# Fitting a nanobody to the β-sheet of CutA

An exposed β-sheet poses an awkward chemical problem, because greasy and charged side chains lie next to one another. On CutA, the divalent-cation tolerance protein from Gimesia, isoleucines share the strands with glutamates, threonines and a lysine. A binder has to cover the hydrocarbon while giving any polar group it buries a substitute for water.

The target sequence: MSIITTGHIFLKRPYEVANATALKQVLQEQGGELHGSSDERYWELIKHQLIITIKVQPITELLDQCQTELSLLGLAPDDVPEVITVEGLMESIDLCQSITDQLASSLAGVTGGAEHCH

The starting nanobody: DVQLVESGGGLVQAGGSLRLSCAASGFTVSDANMYWGRQAPGKGREWVSGISVEIPSEYYADSVKGRFTISRDNAKNTLYLQMNNLKPEDTALYYCARRSTDYPPSMYWGQGTQVTVSS

In silico complex, binder last:
Amino acid sequence: MSIITTGHIFLKRPYEVANATALKQVLQEQGGELHGSSDERYWELIKHQLIITIKVQPITELLDQCQTELSLLGLAPDDVPEVITVEGLMESIDLCQSITDQLASSLAGVTGGAEHCH
Amino acid sequence: DVQLVESGGGLVQAGGSLRLSCAASGFTVSDANMYWGRQAPGKGREWVSGISVEIPSEYYADSVKGRFTISRDNAKNTLYLQMNNLKPEDTALYYCARRSTDYPPSMYWGQGTQVTVSS
């Protein structure tokens, strides 16, 4: 059993066309193969020998998993309706962190803010 | 208890075919993102193929596209890898894998089945 590295990006607005466009653009710029679900809420990025998954979910589905990060950021669940989860195997920790940082930066500029913990 | 048991490996001549099976228990294969990976001697683990429940498509590494086919049989709760036109560089220990939905998330791997392709 291998450990999966996980990053979370907390969106301060609901996931809509502008957020989806910005997210897709960041993922397309990574190179490799990009596969997305029809609602654009699930992505698999395949780069070299690594698979990174990106999933957009309401915060209510991840409250237990995100409690510590929300506390560290000083955020309440009502402030962050949606969360983006970036996941990869430990071999992909650098790529996973890079994608998480790029998504957070891009989405902060488009949707009135996004937050993440390092 | 989640368990993955691979079978169907063996010795085969170049150009030959094998079908690998991954019998799953403790979860339903049709509800999970499932993958095949392999590890050649002295090399790191590489992904080979995947099938996702969120994206209705199958994925393949460039080195196996057109030769390998991933599939599943929901009645048998089993994942398959059909390997055609095998090459010596396909020699490896092949694993199936399932992404955990638990926190923290992790990959569950089987013990693997050996595939050896002779020239």
């Amino acid at each position: 059993m291998s450990i999966i590295t996980t990053g979370h990006i907390f969106l301060k607005r609901p996931y809509e066309v502008a957020n989806a466009t910005a997210l897709k653009q960041v993922l397309q710029e990574q190179g490799g193969e990009l596969h997305g679900s029809s609602d654009e809420r699930y992505w698999e990025l395949i780069k070299h020998q690594l698979i990174i998954t990106i999933k957009v979910q309401p915060i209510t589905e991840l409250l237990d998993q995100c409690q510590t990060e929300l506390s560290l950021l000083g955020l309440a669940p009502d402030d962050v309706p949606e969360v983006i989860t970036v996941e990869g195997l430990m071999e992909s920790i650098d790529l996973c962190q890079s994608i998480t940082d790029q998504l957070a930066s891009s989405l902060a500029g488009v949707t009135g803010g996004a937050e993440h913990c390092h | 208890d989640v368990q993955l048991v691979e079978s169907g490996g063996g010795l085969v001549q170049a150009g030959g075919s094998l079908r690998l099976s991954c019998a799953a228990s403790g979860f339903t294969v049709s509800d999970a993102n499932m993958y095949w990976g392999r590890q050649a001697p002295g090399k790191g683990r590489e992904w080979v193929s995947g099938i996702s429940v969120e994206i209705p498509s199958e994925y393949y590494a460039d080195s196996v596209k057109g030769r390998f086919t991933i599939s599943r049989d929901n009645a048998k709760n089993t994942l398959y890898l059909q390997m055609n036109n095998l090459k010596p560089e396909d020699t490896a220990l092949y694993y199936c894998a399932r992404r955990s939905t638990d926190y923290p998330p992790s990959m569950y791997w089987g013990q693997g089945t050996q595939v050896t392709v002779s020239s």

All structures and binding effects described here were computed, and none was measured at the bench. Numbering runs sequentially along each chain and follows no antibody scheme. Every swap was made in the binder, on the best design so far, called the parent.

## CDR2 and CDR3 over the strands

In trial 1, Tyr59→Phe/Arg99→Tyr was predicted to be about neutral for binding. The starting nanobody had no reliable placement on CutA, but this variant did. Phe59 in CDR2 lay against target His35 and Ile46, while Tyr99 in CDR3 touched target Ile4 and Thr53 and hydrogen-bonded to Thr53 and Glu87. Plausible contacts were not enough to displace the parent.

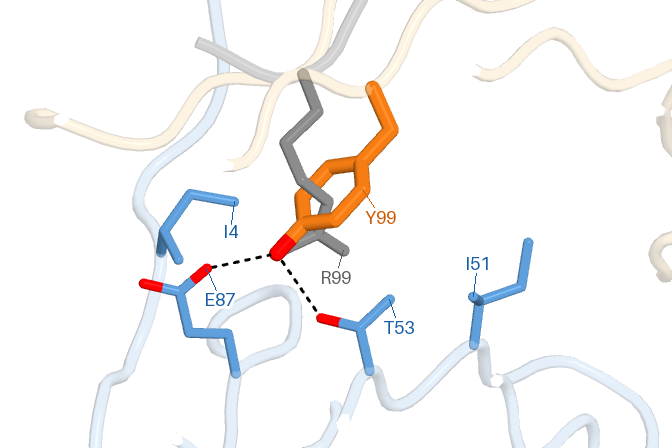
Arg99→Tyr beside target Ile4, Ile51, Thr53 and Glu87, with the old side chain gray, the new one orange and target residues blue. Dashes in these pictures mark polar contacts in a single prediction; the text counts only contacts that most of the models share.

In trial 2, Tyr59→Ala/Ser106→Thr was expected to lower affinity. The swaps removed a ring from CDR2 and added a methyl group to CDR3. Neither design settled into a dependable pose, so contacts could not explain the loss.

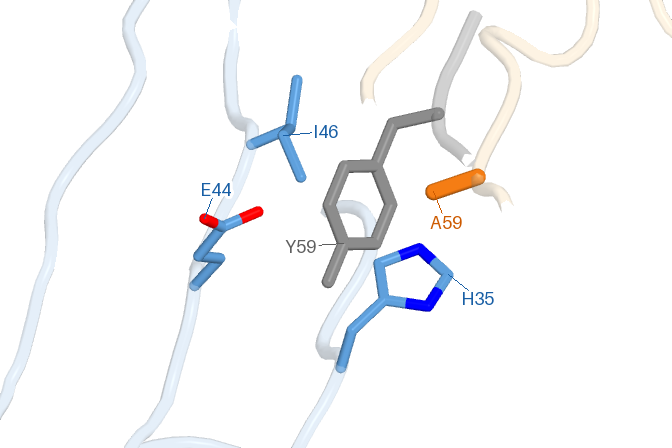
Tyr59→Ala with target His35, Glu44 and Ile46.

I'd call trial 3, Glu54→Gly/Tyr59→Phe/Ser106→Asp, a predicted loser for binding. It took a negative charge and a hydroxyl from CDR2 and put a negative charge in CDR3, but the placement remained too uncertain to interpret.

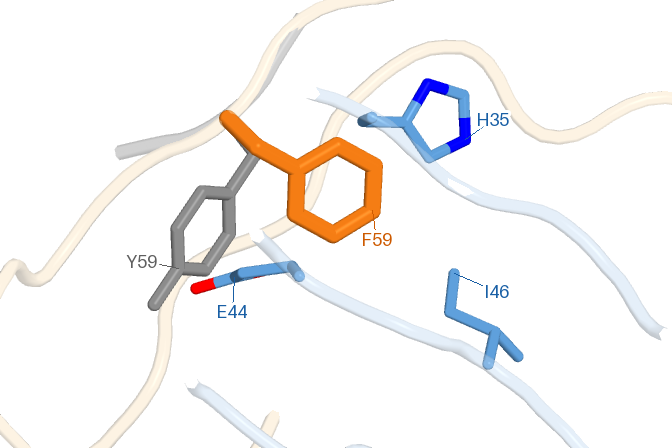
Tyr59→Phe near target His35, Glu44 and Ile46, with the old binder laid onto the new pose.

When Tyr103→Gln/Met107→Val was introduced in trial 4, modelled binding weakened. Both CDR3 side chains became smaller, again without a trustworthy pose, and the starting sequence remained the parent.

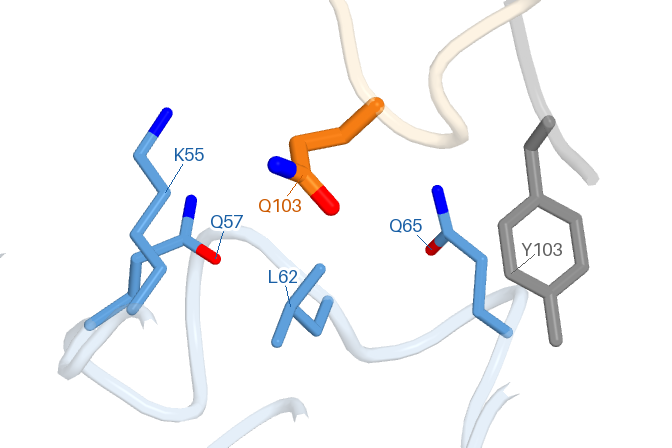
Tyr103→Gln near target Lys55, Gln57, Leu62 and Gln65, with the old binder superposed on the new pose.

In trial 5, Glu54→Gly/Glu58→Pro/Arg99→Tyr was a predicted gain and became the parent. The nanobody now had a defined position, with Tyr99 resting on target Ile4 and Thr53 and hydrogen-bonding to Thr53 and Glu87. Tyrosine suits such a mixed patch, offering both a ring and a hydroxyl.

Yet Tyr99 had made the same contacts in trial 1 without a gain. Gly54 only grazed target Ser37 and Ser38, and Pro58 made no lasting contact. They may have helped by reshaping CDR2 or removing negative charge near the target's glutamates, but no swap was isolated.

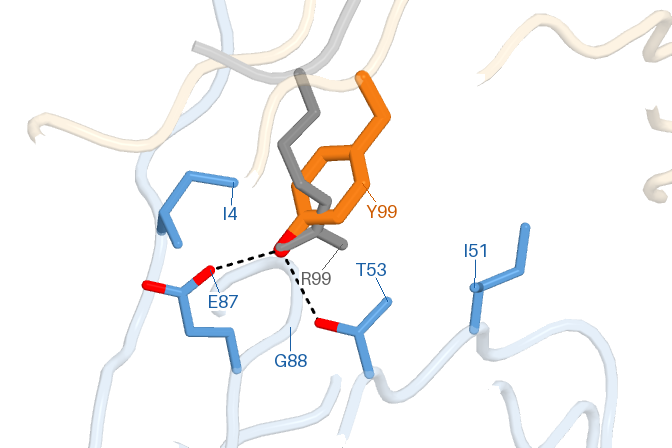
Arg99→Tyr among target Ile4, Ile51, Thr53, Glu87 and Gly88.

## The polar middle of the sheet and its flanks

In trial 6, Tyr35→Lys/Met107→Phe/Tyr108→Leu was expected to lower affinity sharply. In the parent, Tyr35 of CDR1 hydrogen-bonded to target Glu44 and leaned on Ile51, while Met107 and Tyr108 covered target Leu89 and Met1, respectively. The variant could no longer be placed reliably. Lysine might seem a natural partner for glutamate, but it probably could not replace the ring's packing.

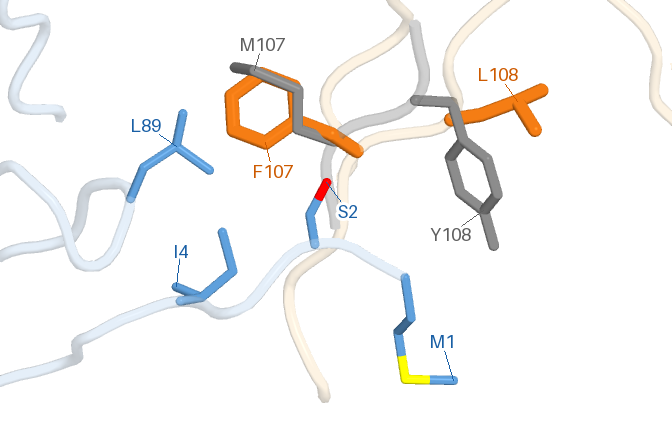
Met107→Phe/Tyr108→Leu with target Met1, Ser2, Ile4 and Leu89.

I'd call trial 7, Asn33→Leu/Asp102→Glu/Pro105→Tyr, a heavy loser in the predictions. Asn33 had hydrogen-bonded to target Tyr42, Asp102 had formed a salt bridge with target Lys55, and Pro105 had sat against target Ile4 and Glu87. No convincing pose survived. Leucine's side chain cannot hydrogen-bond, glutamate carries its charge farther out, and tyrosine is much bulkier than proline, so any of them could have been responsible.

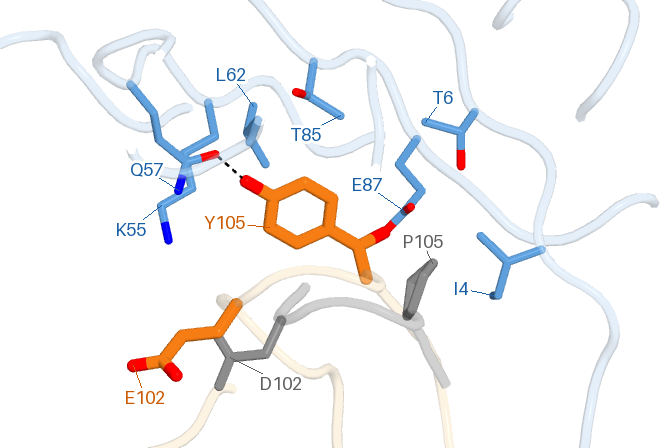
Pro105→Tyr/Asp102→Glu with target residues including Ile4, Lys55 and Glu87.

When Pro105→Gly/Ser106→Gly entered the parent in trial 8, computed binding was greatly weakened. Ser106 had only brushed target Met1 and Ile4, whereas Pro105 had supplied real packing and a constrained backbone. The pose became uncertain, plausibly because consecutive glycines gave up that packing and loosened CDR3.

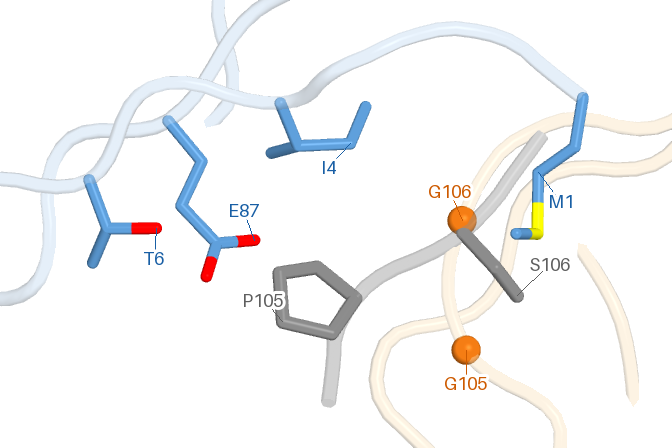
Pro105→Gly/Ser106→Gly near target Met1, Ile4, Thr6 and Glu87, with the variant laid onto the parent's pose.

In trial 9, Tyr35→Lys/Thr101→Asp/Tyr103→Gln was a large predicted loss. Thr101 had touched target Thr53 and hydrogen-bonded to Lys55, and Tyr103 had rested on Gln65 in a target helix. Despite offering target Lys55 an acidic partner, the variant had no secure placement. It shared Tyr35→Lys with trial 6, which strengthened the suspicion against that swap without proving it.

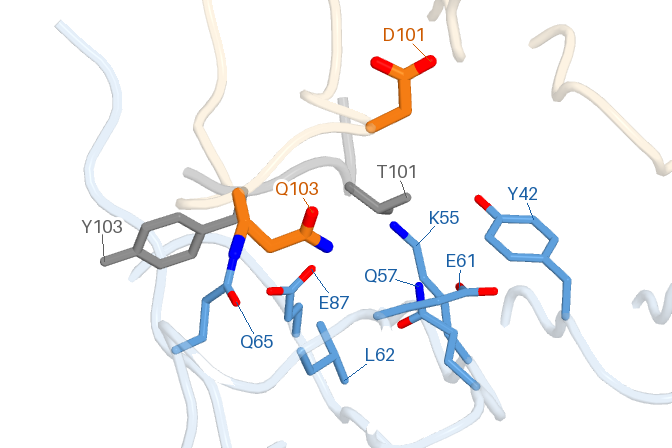
Thr101→Asp/Tyr103→Gln with target residues including Tyr42, Lys55, Gln65 and Glu87.

## The patch around target His35

In trial 10, Ile55→Leu/Tyr59→Val was expected to reduce affinity. Leu55 kept the isoleucine's contacts with target His35, Tyr42 and Glu44 and added Gly36. Val59 retained target Ile46 while trading Glu33 for His35, and binder Trp47 also reached Ile46. These contacts did not explain the loss, though a small valine may have covered the patch less well than a ring.

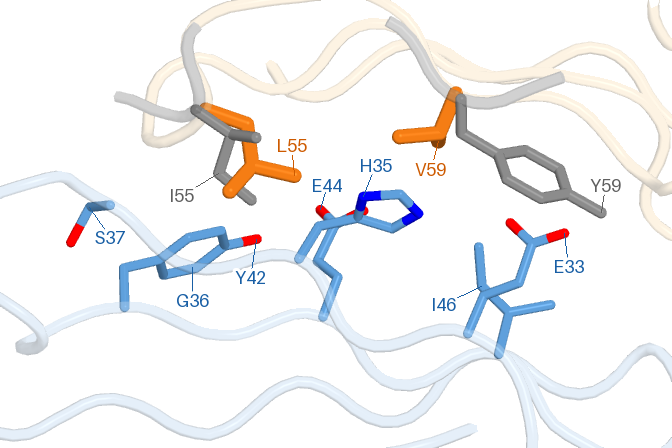
Ile55→Leu/Tyr59→Val with target residues including Glu33, His35, Tyr42, Glu44 and Ile46.

## CDR3 from target Leu89 to the helix

I'd call trial 11, Tyr35→Asn/Gly54→Ser/Met107→Trp, a big loser for predicted binding. The pose was again indeterminate. Asparagine may have been too short to span target Glu44 and Ile51 as Tyr35 had. Alternatively, tryptophan may have crowded the methionine's place on target Leu89, or serine may have restricted the CDR2 backbone.

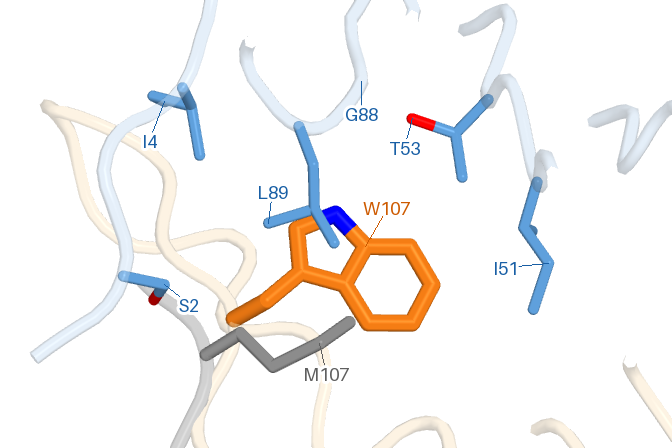
Met107→Trp with target residues including Ile4, Ile51, Thr53 and Leu89.

When Met107→Phe/Tyr108→Arg was introduced in trial 12, modelled binding improved, and this became the parent. Phe107 took over the contact with target Leu89. Arg108 had no steady partner where tyrosine had touched target Met1, and the backbone hydrogen bond between binder Trp47 and target Gln49 disappeared.

A rigid ring may have fitted Leu89 better than methionine, although arginine's charge could also have contributed. Phe107 was evidently tolerable here, which pointed to its companions as the trouble in trial 6.

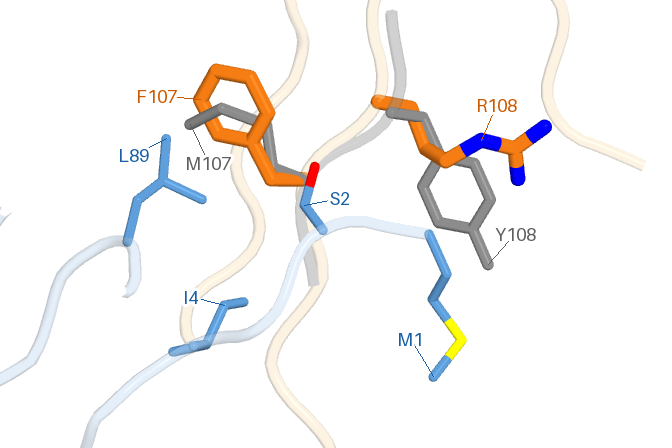
Met107→Phe/Tyr108→Arg beside target Met1, Ser2, Ile4 and Leu89.

In trial 13, Ser57→Met/Tyr103→Asn was a computed loss for binding. Ser57 had skimmed target His35, and methionine found no stable contact. Asn103 still met target Gln65, presumably with less surface than tyrosine. Elsewhere, binder Phe107 picked up target Ile3, and binder Asn33 lost a hydrogen bond to target Glu44. An unused hydrophobic side chain and thinner coverage of the helix were both plausible costs.

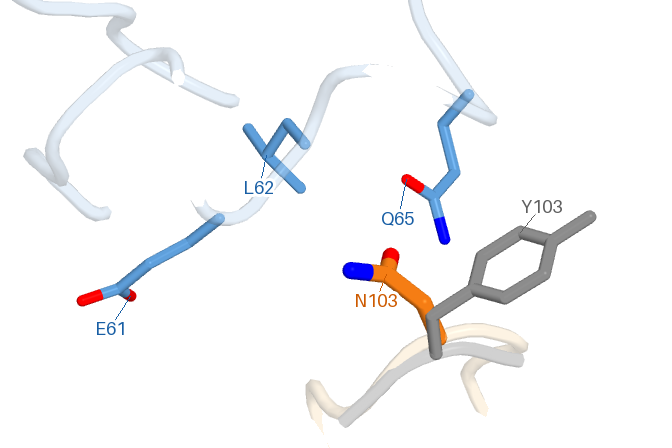
Tyr103→Asn beside target Glu61, Leu62 and Gln65.

In trial 14, Thr101→Trp/Phe107→Ile was expected to cut affinity severely. Trp101 spread across target Tyr42, Thr53, Lys55 and Glu87 but lacked threonine's hydrogen bond to Lys55. Ile107 still touched target Leu89, and the bond from binder Asn33 to target Glu44 again vanished. Covering charged groups without satisfying them may have been expensive, though losing the ring at 107 could also have mattered.

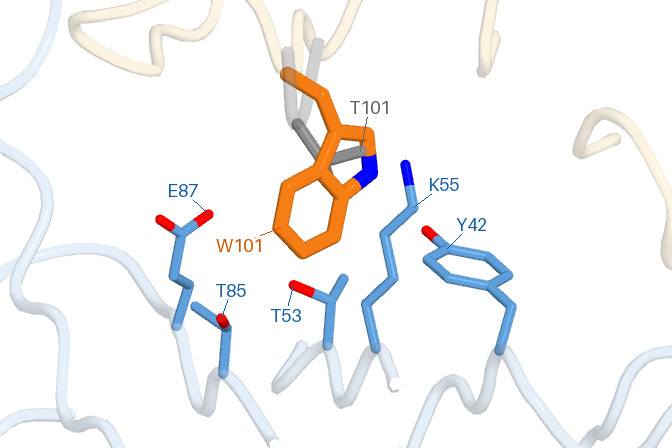
Thr101→Trp among target Tyr42, Thr53, Lys55, Thr85 and Glu87.

I'd call trial 15, Tyr99→Asp/Ser106→Tyr, a major predicted loser. Tyr99 had packed against target Ile4, Thr53 and Glu87, hydrogen-bonding to the latter pair, while Ser106 had scarcely reached Ile4. The variant had no dependable pose. Aspartate would remove the ring and bring a like charge toward Glu87, a likely penalty, although the added bulk at 106 was not tested separately.

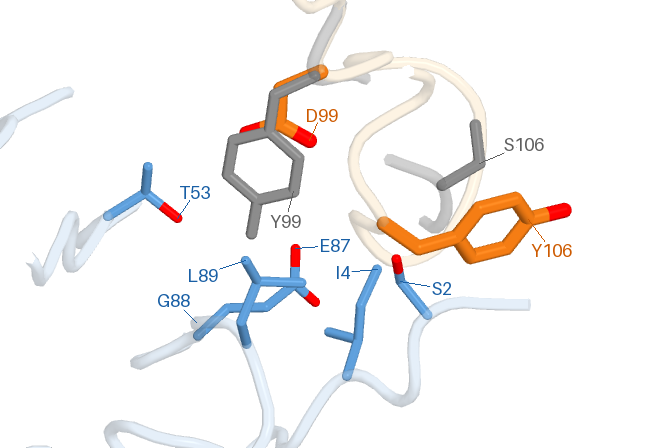
Tyr99→Asp/Ser106→Tyr near target Ile4, Thr53, Glu87 and Leu89, with the variant superposed on the parent's pose.

## CDR2 beside target Ile46

When Tyr59→Phe/Ser106→Asp was introduced in trial 16, predicted binding improved, and both swaps were kept. Tyr59 had lain against target Glu33 and Ile46, whereas Phe59 met His35, Ile46 and Ile51, a greasier setting suited to a ring without a hydroxyl. Asp106, like serine, only grazed target Ile4.

Binder Trp47 regained its backbone hydrogen bond with target Gln49, and binder Asp62 no longer sat close to the like charge of target Glu33. These changes may have outweighed the loss of target Glu44's hydrogen bond with binder Asn33 and its packing with binder Ile55. Both swaps had been part of the unsuccessful trial 3, so their value seemed to depend on the rest of the binder.

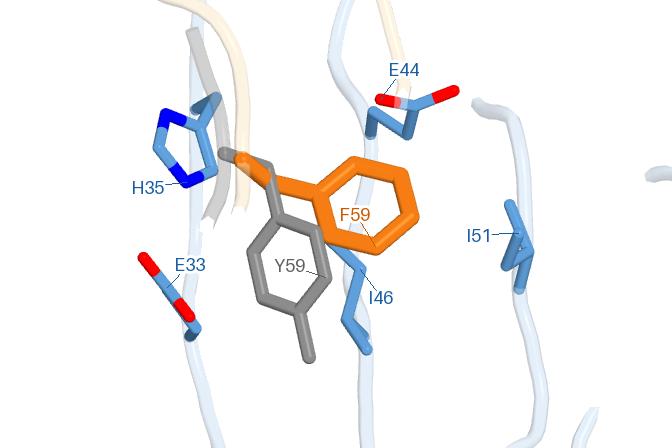
Tyr59→Phe with target Glu33, His35, Glu44, Ile46 and Ile51.

## The whole interface

The best design came from trial 16 and carried Glu54→Gly/Glu58→Pro/Tyr59→Phe/Arg99→Tyr/Ser106→Asp/Met107→Phe/Tyr108→Arg. It was predicted to bind far better than the start, with a confidently modelled interface.

Its sequence: DVQLVESGGGLVQAGGSLRLSCAASGFTVSDANMYWGRQAPGKGREWVSGISVGIPSPFYADSVKGRFTISRDNAKNTLYLQMNNLKPEDTALYYCARYSTDYPPDFRWGQGTQVTVSS

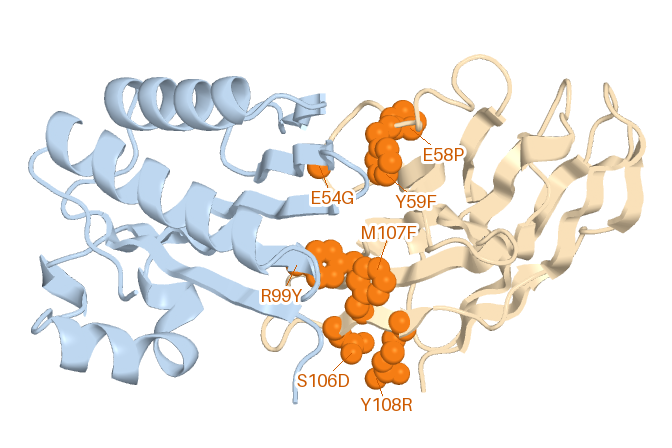
The final complex, with the target pale blue, the binder pale orange and side chains that differ from the start as orange spheres.

The predictions favored binder side chains that both packed and hydrogen-bonded across the sheet: Tyr99 at target Thr53 and Glu87, Tyr35 at target Glu44 and Ile51, and a small Thr101 at target Tyr42 and Lys55. Binder Asn33 and Ser52 added hydrogen bonds to target Tyr42 and Glu44, respectively.

Around these, they favored hydrophobic cover: Phe59 on target His35, Ile46 and Ile51, Phe107 on target Ile4 and Leu89, Ile55 on target His35 and Tyr42, Pro105 on target Ile4 and Glu87, and Tyr103 against the helix. The framework also took part, with Trp47 at target Gln49 and Ile51, and Lys65 in a salt bridge with target Glu33.

Because swaps always came in groups, the warnings remain inferences. The predictions argued against removing the binder's rings at 35, 59, 99 or 103, putting bulk or charge at 101, and loosening CDR3 with glycines. They favored matching each patch's chemistry over simply touching more of the target.